# Designing a minibinder against a Desulfovibrio MerR-family regulator

The target was a MerR-family transcriptional regulator from Desulfovibrio, possibly represented by just one domain. The site was a mostly helical surface near its N-terminus, mixing hydrophobic and basic side chains.

Target sequence: MRIGEVAKISRCPAVTIRYYEKIGLLPNAKRTASNYRIYDQNDLERLRFIRHCRNHGMSLADIEKLLSLKDDDGVLHDGDIVAIVESHRKNIKAQIASLTALLRKLDDLVADPAGGKEKGDRIMETLGAPCPACSDYARFPHDPS

Starting binder: SERERRLREGLRQARDQFELMMRMAAEAAADPGGDDSPQDVAAFIELAREILAERVAETYRNQ

A model of the two together, with the target as the first chain:
Amino acid sequence: MRIGEVAKISRCPAVTIRYYEKIGLLPNAKRTASNYRIYDQNDLERLRFIRHCRNHGMSLADIEKLLSLKDDDGVLHDGDIVAIVESHRKNIKAQIASLTALLRKLDDLVADPAGGKEKGDRIMETLGAPCPACSDYARFPHDPS
Amino acid sequence: SERERRLREGLRQARDQFELMMRMAAEAAADPGGDDSPQDVAAFIELAREILAERVAETYRNQ
Repeated sequence: MRIGEVAKISRCPAVTIRYYEKIGLLPNAKRTASNYRIYDQNDLERLRFIRHCRNHGMSLADIEKLLSLKDDDGVLHDGDIVAIVESHRKNIKAQIASLTALLRKLDDLVADPAGGKEKGDRIMETLGAPCPACSDYARFPHDPS
Repeated sequence: SERERRLREGLRQARDQFELMMRMAAEAAADPGGDDSPQDVAAFIELAREILAERVAETYRNQ
């Protein structure tokens, strides 16, 4: 399968597949005599696994750990799998805490508009929103597609 | 301090990964006959933002 076909079947954009190859999460694709990337059924299954884990909020670091356990064919200890799952759960809890703290800052801003401009600038920095002077990101504020 | 050095290095690595992904997004967008639609490039950019947030959070957690 070429990259366009694999991208369609896996529902993973071709640029994302190339990124996963670049960082080593997916093995480098074999090439045809014409230098086109060729992907097999194992590549497709690996991409679907990565996409599934990402959809459940798992970090790339944890996905890499799970993939390395799957690749080794060795005896996997339940403790290793449990540790990865527990690390993911702790990360989710940390994200909830961070968003909860942000929500409190927004509540304070609404309750005290006299100080709102300076607080608003800090909140925008905290949200990771593009700086108005950093125009490249301002045009694409993660516009939903 | 050693802690501050690890923080700066972790944040630098997170920024470098984000810059790599932005370069890849720009290359994909510049290829009108390629395998990536504008929607695919937009999805990749969203992934880049998620990964940046993850890397930054991991950097502070691993103090």

All structures and binding effects here came from computation, not experiment.

The 63-residue binder met the target with two helices and the loop between them. Its M21, M24 and F44 gathered around target Y19, while its D36 paired with target R18, and its E50 and E54 with target R54. Each round mutated the working design, the best so far, and was compared with it.

## Round 1: D36→I and E54→I

Binder loop residue D36 lay against target A14 and V15, hydrogen-bonded to their backbone and formed a salt bridge with target R18. Binder E54, in helix 2, paired with target R54 and touched target S59. The calculation disfavored the two mutations.

No reliable pose emerged. Isoleucine can supply neither a charge nor a side-chain hydrogen bond, so lost polar contacts at either position were a likely cause.

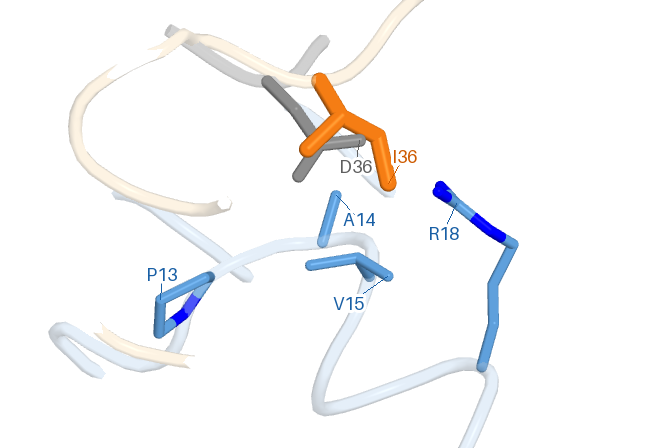
Binder D36→I, overlaid on the earlier pose near target P13, A14, V15 and R18, with the old side chain gray, the new one orange and target residues blue. In every panel, a dashed line is a polar contact in that particular model; only those that persist from model to model count as bonds in the text.

## Round 2: F18→K, F44→M and L47→I

Binder F18, in helix 1, touched target Y137. In binder helix 2, F44 rested on target V15, T16 and Y19, and L47 grazed target T16, Y20 and R54. Predicted binding was much weaker.

The variant could not be placed with confidence. Removing two aromatic rings may have cost hydrophobic contact, but no single mutation could be blamed.

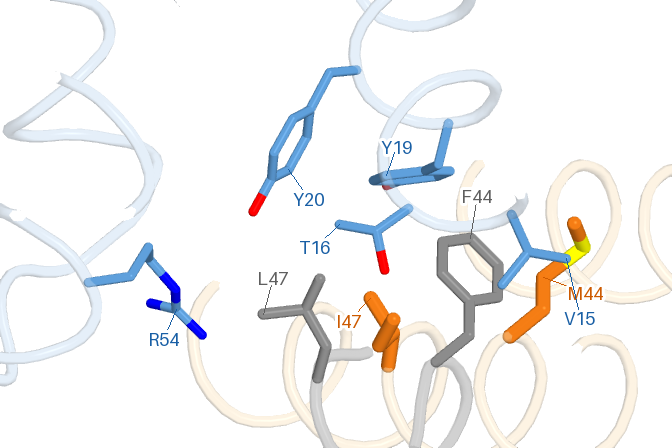
Binder F44→M and L47→I with target V15, T16, Y19, Y20 and R54.

## Round 3: Q39→S and E54→Q

Both positions lay in binder helix 2, where Q39 had no consistent target contact and E54 formed its salt bridge with target R54. The pair was predicted to be damaging.

The pose was again uncertain. Glutamine keeps glutamate's shape without its charge, which made the salt bridge a plausible loss, although Q39→S could also have contributed.

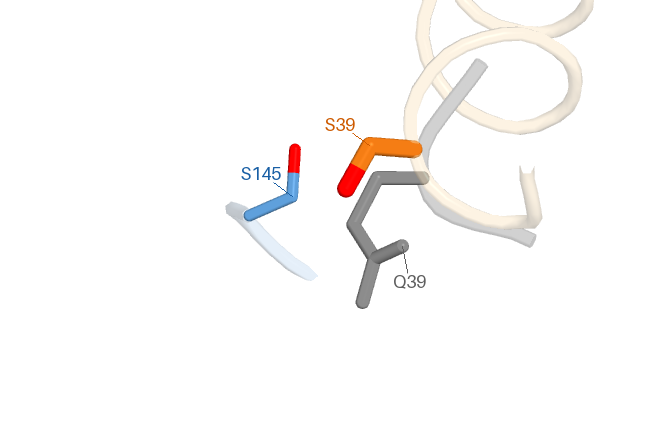
Binder Q39→S, overlaid on the earlier pose near target S145.

## Round 4: A43→Q and A53→P

In binder helix 2, A43 only brushed target P13, and A53 made no lasting contact. The calculation favored this variant, and it became the working design.

Binder Q43 now rested against target P13, and binder L47 gained contact with target Y20. The longer glutamine probably spanned a gap that alanine left open. Binder P53 stayed off the target, but proline tends to bend a helix and may have acted indirectly, so the credit could not be divided.

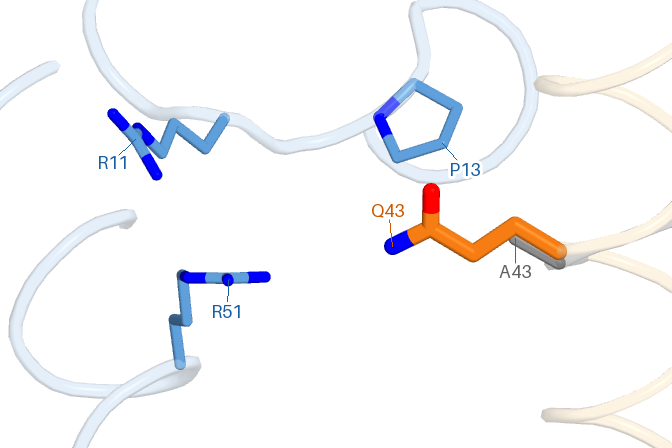
Binder A43→Q near target R11, P13 and R51, with the old binder overlaid on the new pose.

## Round 5: M24→F, D35→E and V56→A

Binder M24, in helix 1, lay across target R18 and Y19. Binder loop residue D35 touched target G4, while V56 in binder helix 2 had no regular partner. Predicted binding was weaker.

Binder F24 added contact with target K22, binder E35 reached target I3 and A14, and binder A56 stayed clear. However, the pose shifted, and binder Q17 no longer packed against target Y19. The larger side chains may have gained their contacts at the expense of the overall fit.

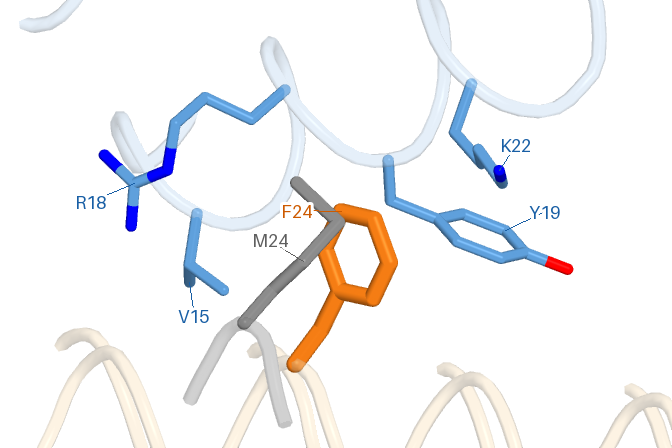
Binder M24→F with target V15, R18, Y19 and K22.

## Round 6: D36→W

This mutation replaced only the binder's loop aspartate, which engaged the backbone of target A14 and V15 and the charge of target R18. It was predicted to be severely damaging.

The binder adopted a different pose, with W36 making no consistent target contact. A small carboxylate suits exposed backbone NH groups at the start of a helix, especially beside an arginine. Neither tryptophan nor the isoleucine of round 1 could offer that, suggesting that D36 anchored the loop.

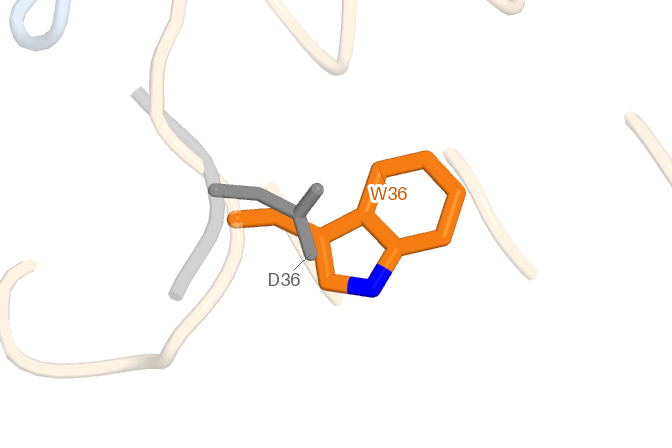
Binder D36→W, with the old binder overlaid on the new pose and no target residue near enough to draw.

## Round 7: E50→A

E50, in binder helix 2, shared target R54 with binder E54, each forming a salt bridge to it. The alanine was disfavored by the calculation.

Binder A50 only grazed the arginine, and the pose shifted, bringing binder M24 against target K22. One glutamate apparently held this end of the helix less well than two.

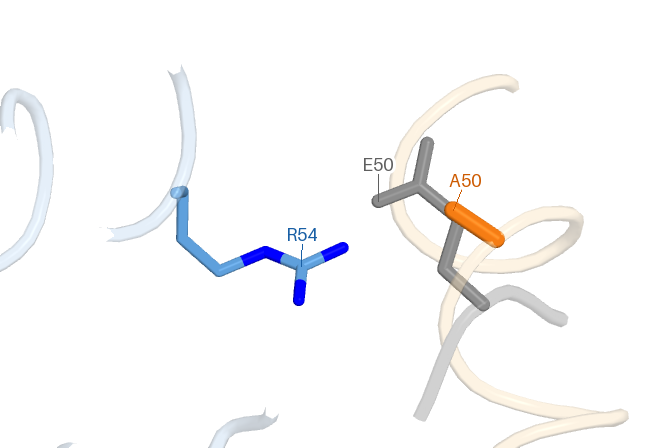
Binder E50→A with target R54.

## Round 8: Q17→E

Q17, in binder helix 1, lay against target Y19 and hydrogen-bonded to it. The mutation was predicted to be advantageous and was carried forward.

Binder E17 kept both interactions. In a shifted pose, binder M24 reached target V15, binder I51 regained its starting contact with target Y19, and binder E54 hydrogen-bonded to the backbone of target L60. A carboxylate may accept the tyrosine's hydrogen bond more strongly than an amide, helping the binder settle into the site.

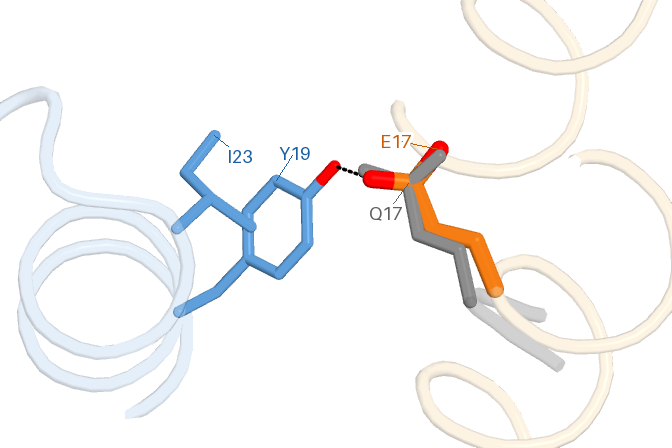
Binder Q17→E with target Y19 and I23.

## Round 9: R49→A, I51→V and R61→A

All three positions were in binder helix 2. R49 had no stable target contact, I51 touched target Y19 and L60, and R61 skimmed target N91. Predicted binding was stronger, and the working design took on all three mutations.

Binder V51 kept target L60 but left target Y19, which binder L47 now contacted. Neither new alanine engaged the target. The smaller valine may have let the helix sit closer, or removing two arginines may have suited a site with basic residues of its own. These effects were not tested separately.

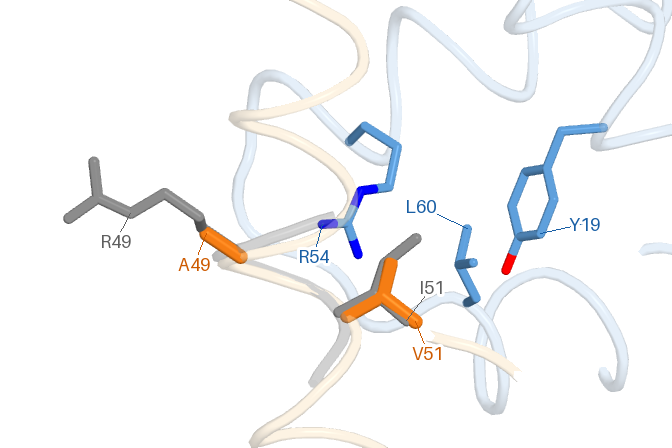
Binder I51→V and R49→A with target Y19, R54 and L60.

## Round 10: E17→W and F44→Y

Binder E17 hydrogen-bonded to target Y19, and binder F44 lay against the same tyrosine and target V15 and T16. The calculation strongly disfavored the combination.

It yielded no dependable pose. Tryptophan removed a hydrogen-bond acceptor and added bulk, while tyrosine put a hydroxyl into a largely nonpolar contact. Either could have disturbed the fit around target Y19.

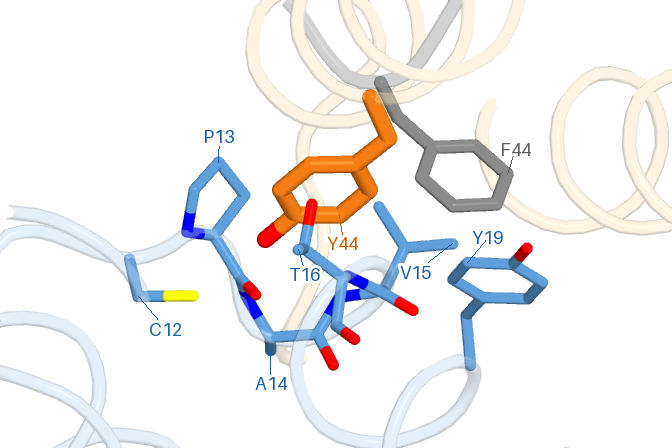
Binder F44→Y, overlaid on the earlier pose near target P13, V15, T16 and Y19.

## Round 11: E54→Q

Binder E54 now paired with target R54, touched target S59 and hydrogen-bonded to the backbone of target L60. Changing it alone to glutamine gave weaker predicted binding.

Binder Q54 kept the serine contact and the hydrogen bond but lost the salt bridge. Binder L47 also traded target Y20 for target R54. With side-chain shape nearly unchanged, the result pointed to the value of the negative charge, consistent with rounds 1 and 3.

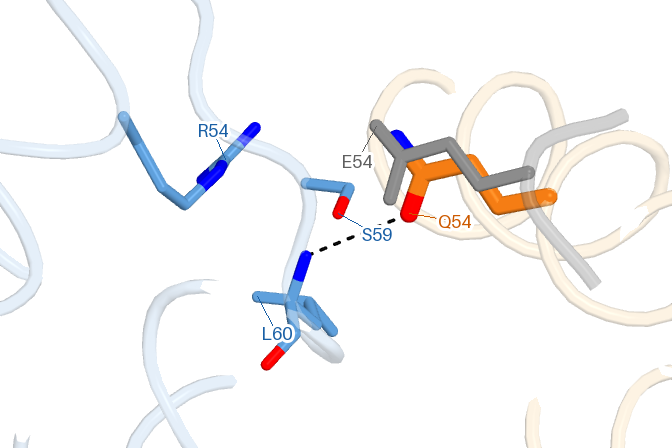
Binder E54→Q with target R54, S59 and L60.

## Round 12: M24→L and E50→K

Binder M24 by now stretched across target V15, R18, Y19 and K22, and binder E50 was paired with target R54. These mutations were disfavored by the calculation.

Binder L24 retained only target Y19 and K22, while binder K50 made just glancing contact with target R54. The pose shifted, and binder L47 left target Y20. Binder R55 gained a salt bridge with target E64, but binder E58 came close to that same negative charge. Losing the E50 salt bridge probably mattered, as in round 7, and leucine's shorter reach may have added to the cost.

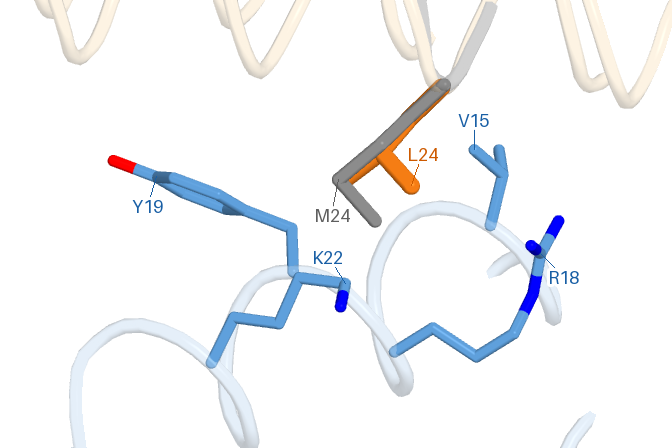
Binder M24→L with target V15, R18, Y19 and K22.

## Round 13: F44→Y and R55→D

In binder helix 2, F44 covered target V15, T16 and Y19, while R55 lightly touched target Y19, I23, L60 and A61. Predicted binding was far weaker.

No trustworthy pose was found. Sharing F44→Y with round 10 cast suspicion on the added hydroxyl, but that mutation was never tried alone. Aspartate, a poor helix former placed beside nonpolar target residues, could also have been responsible.

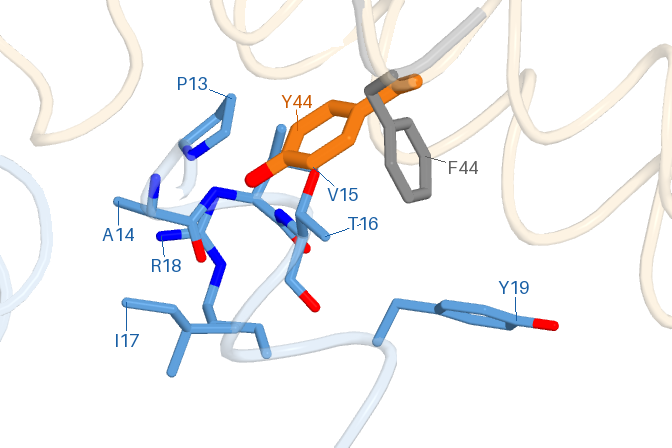
Binder F44→Y, overlaid on the earlier pose near target V15, T16, R18 and Y19.

## Round 14: V51→W and E54→S

Binder V51 sat against target L60, next to binder E54 and its contacts with target R54, S59 and L60. The variant was predicted to be highly damaging.

Its placement on the target was unresolved. Tryptophan was probably too large for a space that had accommodated valine and isoleucine, and serine lacked glutamate's reach and charge.

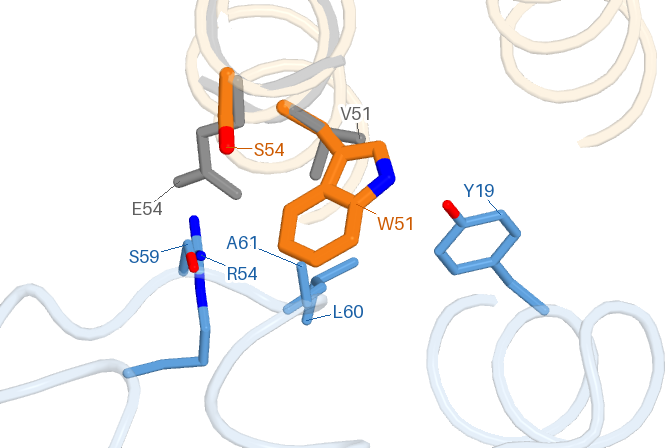
Binder V51→W and E54→S, overlaid on the earlier pose near target Y19, R54, S59, L60 and A61.

## Round 15: A28→Y, D40→W and Q43→V

A28, in binder helix 1, touched target V15, while D40 and Q43 in binder helix 2 both met target P13. The calculation disfavored this set by a wide margin.

There was no convincing pose to inspect. Two large rings may have crowded the target around P13 and V15, and valine may have fallen short of the proline that glutamine had reached.

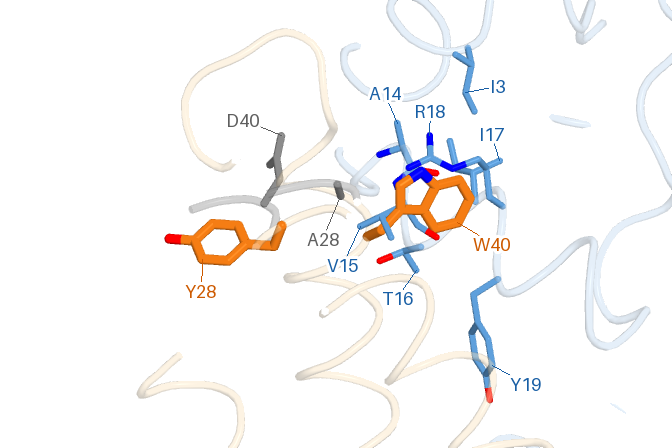
Binder D40→W and A28→Y, overlaid on the earlier pose near target A14, V15, T16 and R18.

## Round 16: L47→N and E58→Q

In binder helix 2, L47 nestled against target Y19 and Y20, and E58 brushed target A61. Predicted binding became much weaker.

Binder N47 left the tyrosines and hydrogen-bonded to target R54, while binder Q58 made fuller contact with target A61. The new contacts probably could not repay the loss of leucine against two aromatic rings, although the mutations were not separated.

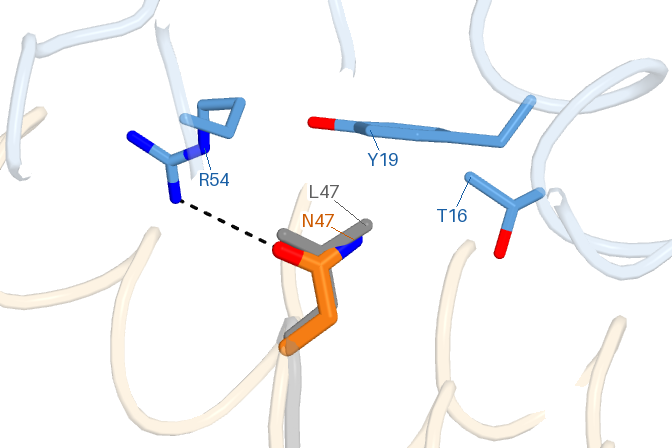
Binder L47→N near target T16, Y19 and R54, with the old binder overlaid on the new pose.

## The final design

The best design came from round 9 and carried Q17→E, A43→Q, R49→A, I51→V, A53→P and R61→A. The calculation strongly favored it over the starting binder and modelled its interface with confidence.

Final sequence: SERERRLREGLRQARDEFELMMRMAAEAAADPGGDDSPQDVAQFIELAAEVLPERVAETYANQ

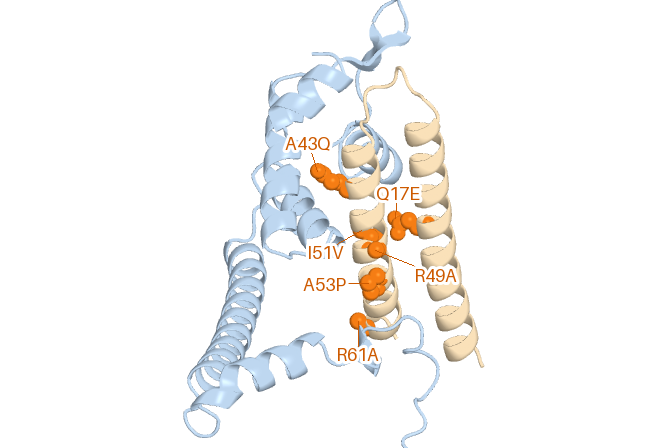
The final complex, with the target pale blue, the binder pale orange and side chains that differ from the start shown as orange spheres.

## What the target wanted

The predictions favored a hydrophobic center around target V15, Y19 and Y20, supplied by binder M21, M24, F44 and L47. Binder L20 met target K22, Q43 reached target P13, and the small A28 and V51 fitted against target V15 and L60, respectively. Support for these side chains came from modelled contacts and combined mutations.

Single mutations gave clearer support to the binder's acidic residues around that center. The predictions favored D36 for target R18 and the A14–V15 backbone, both E50 and E54 for target R54, and E17 for the hydrogen bond to target Y19.

They argued against removing those charges, and more tentatively against adding polarity at binder positions 44 and 47 or large rings at 17, 24, 28, 40 and 51. Extra contacts were not favored when they came with the loss of a salt bridge or of packing against the target's tyrosines.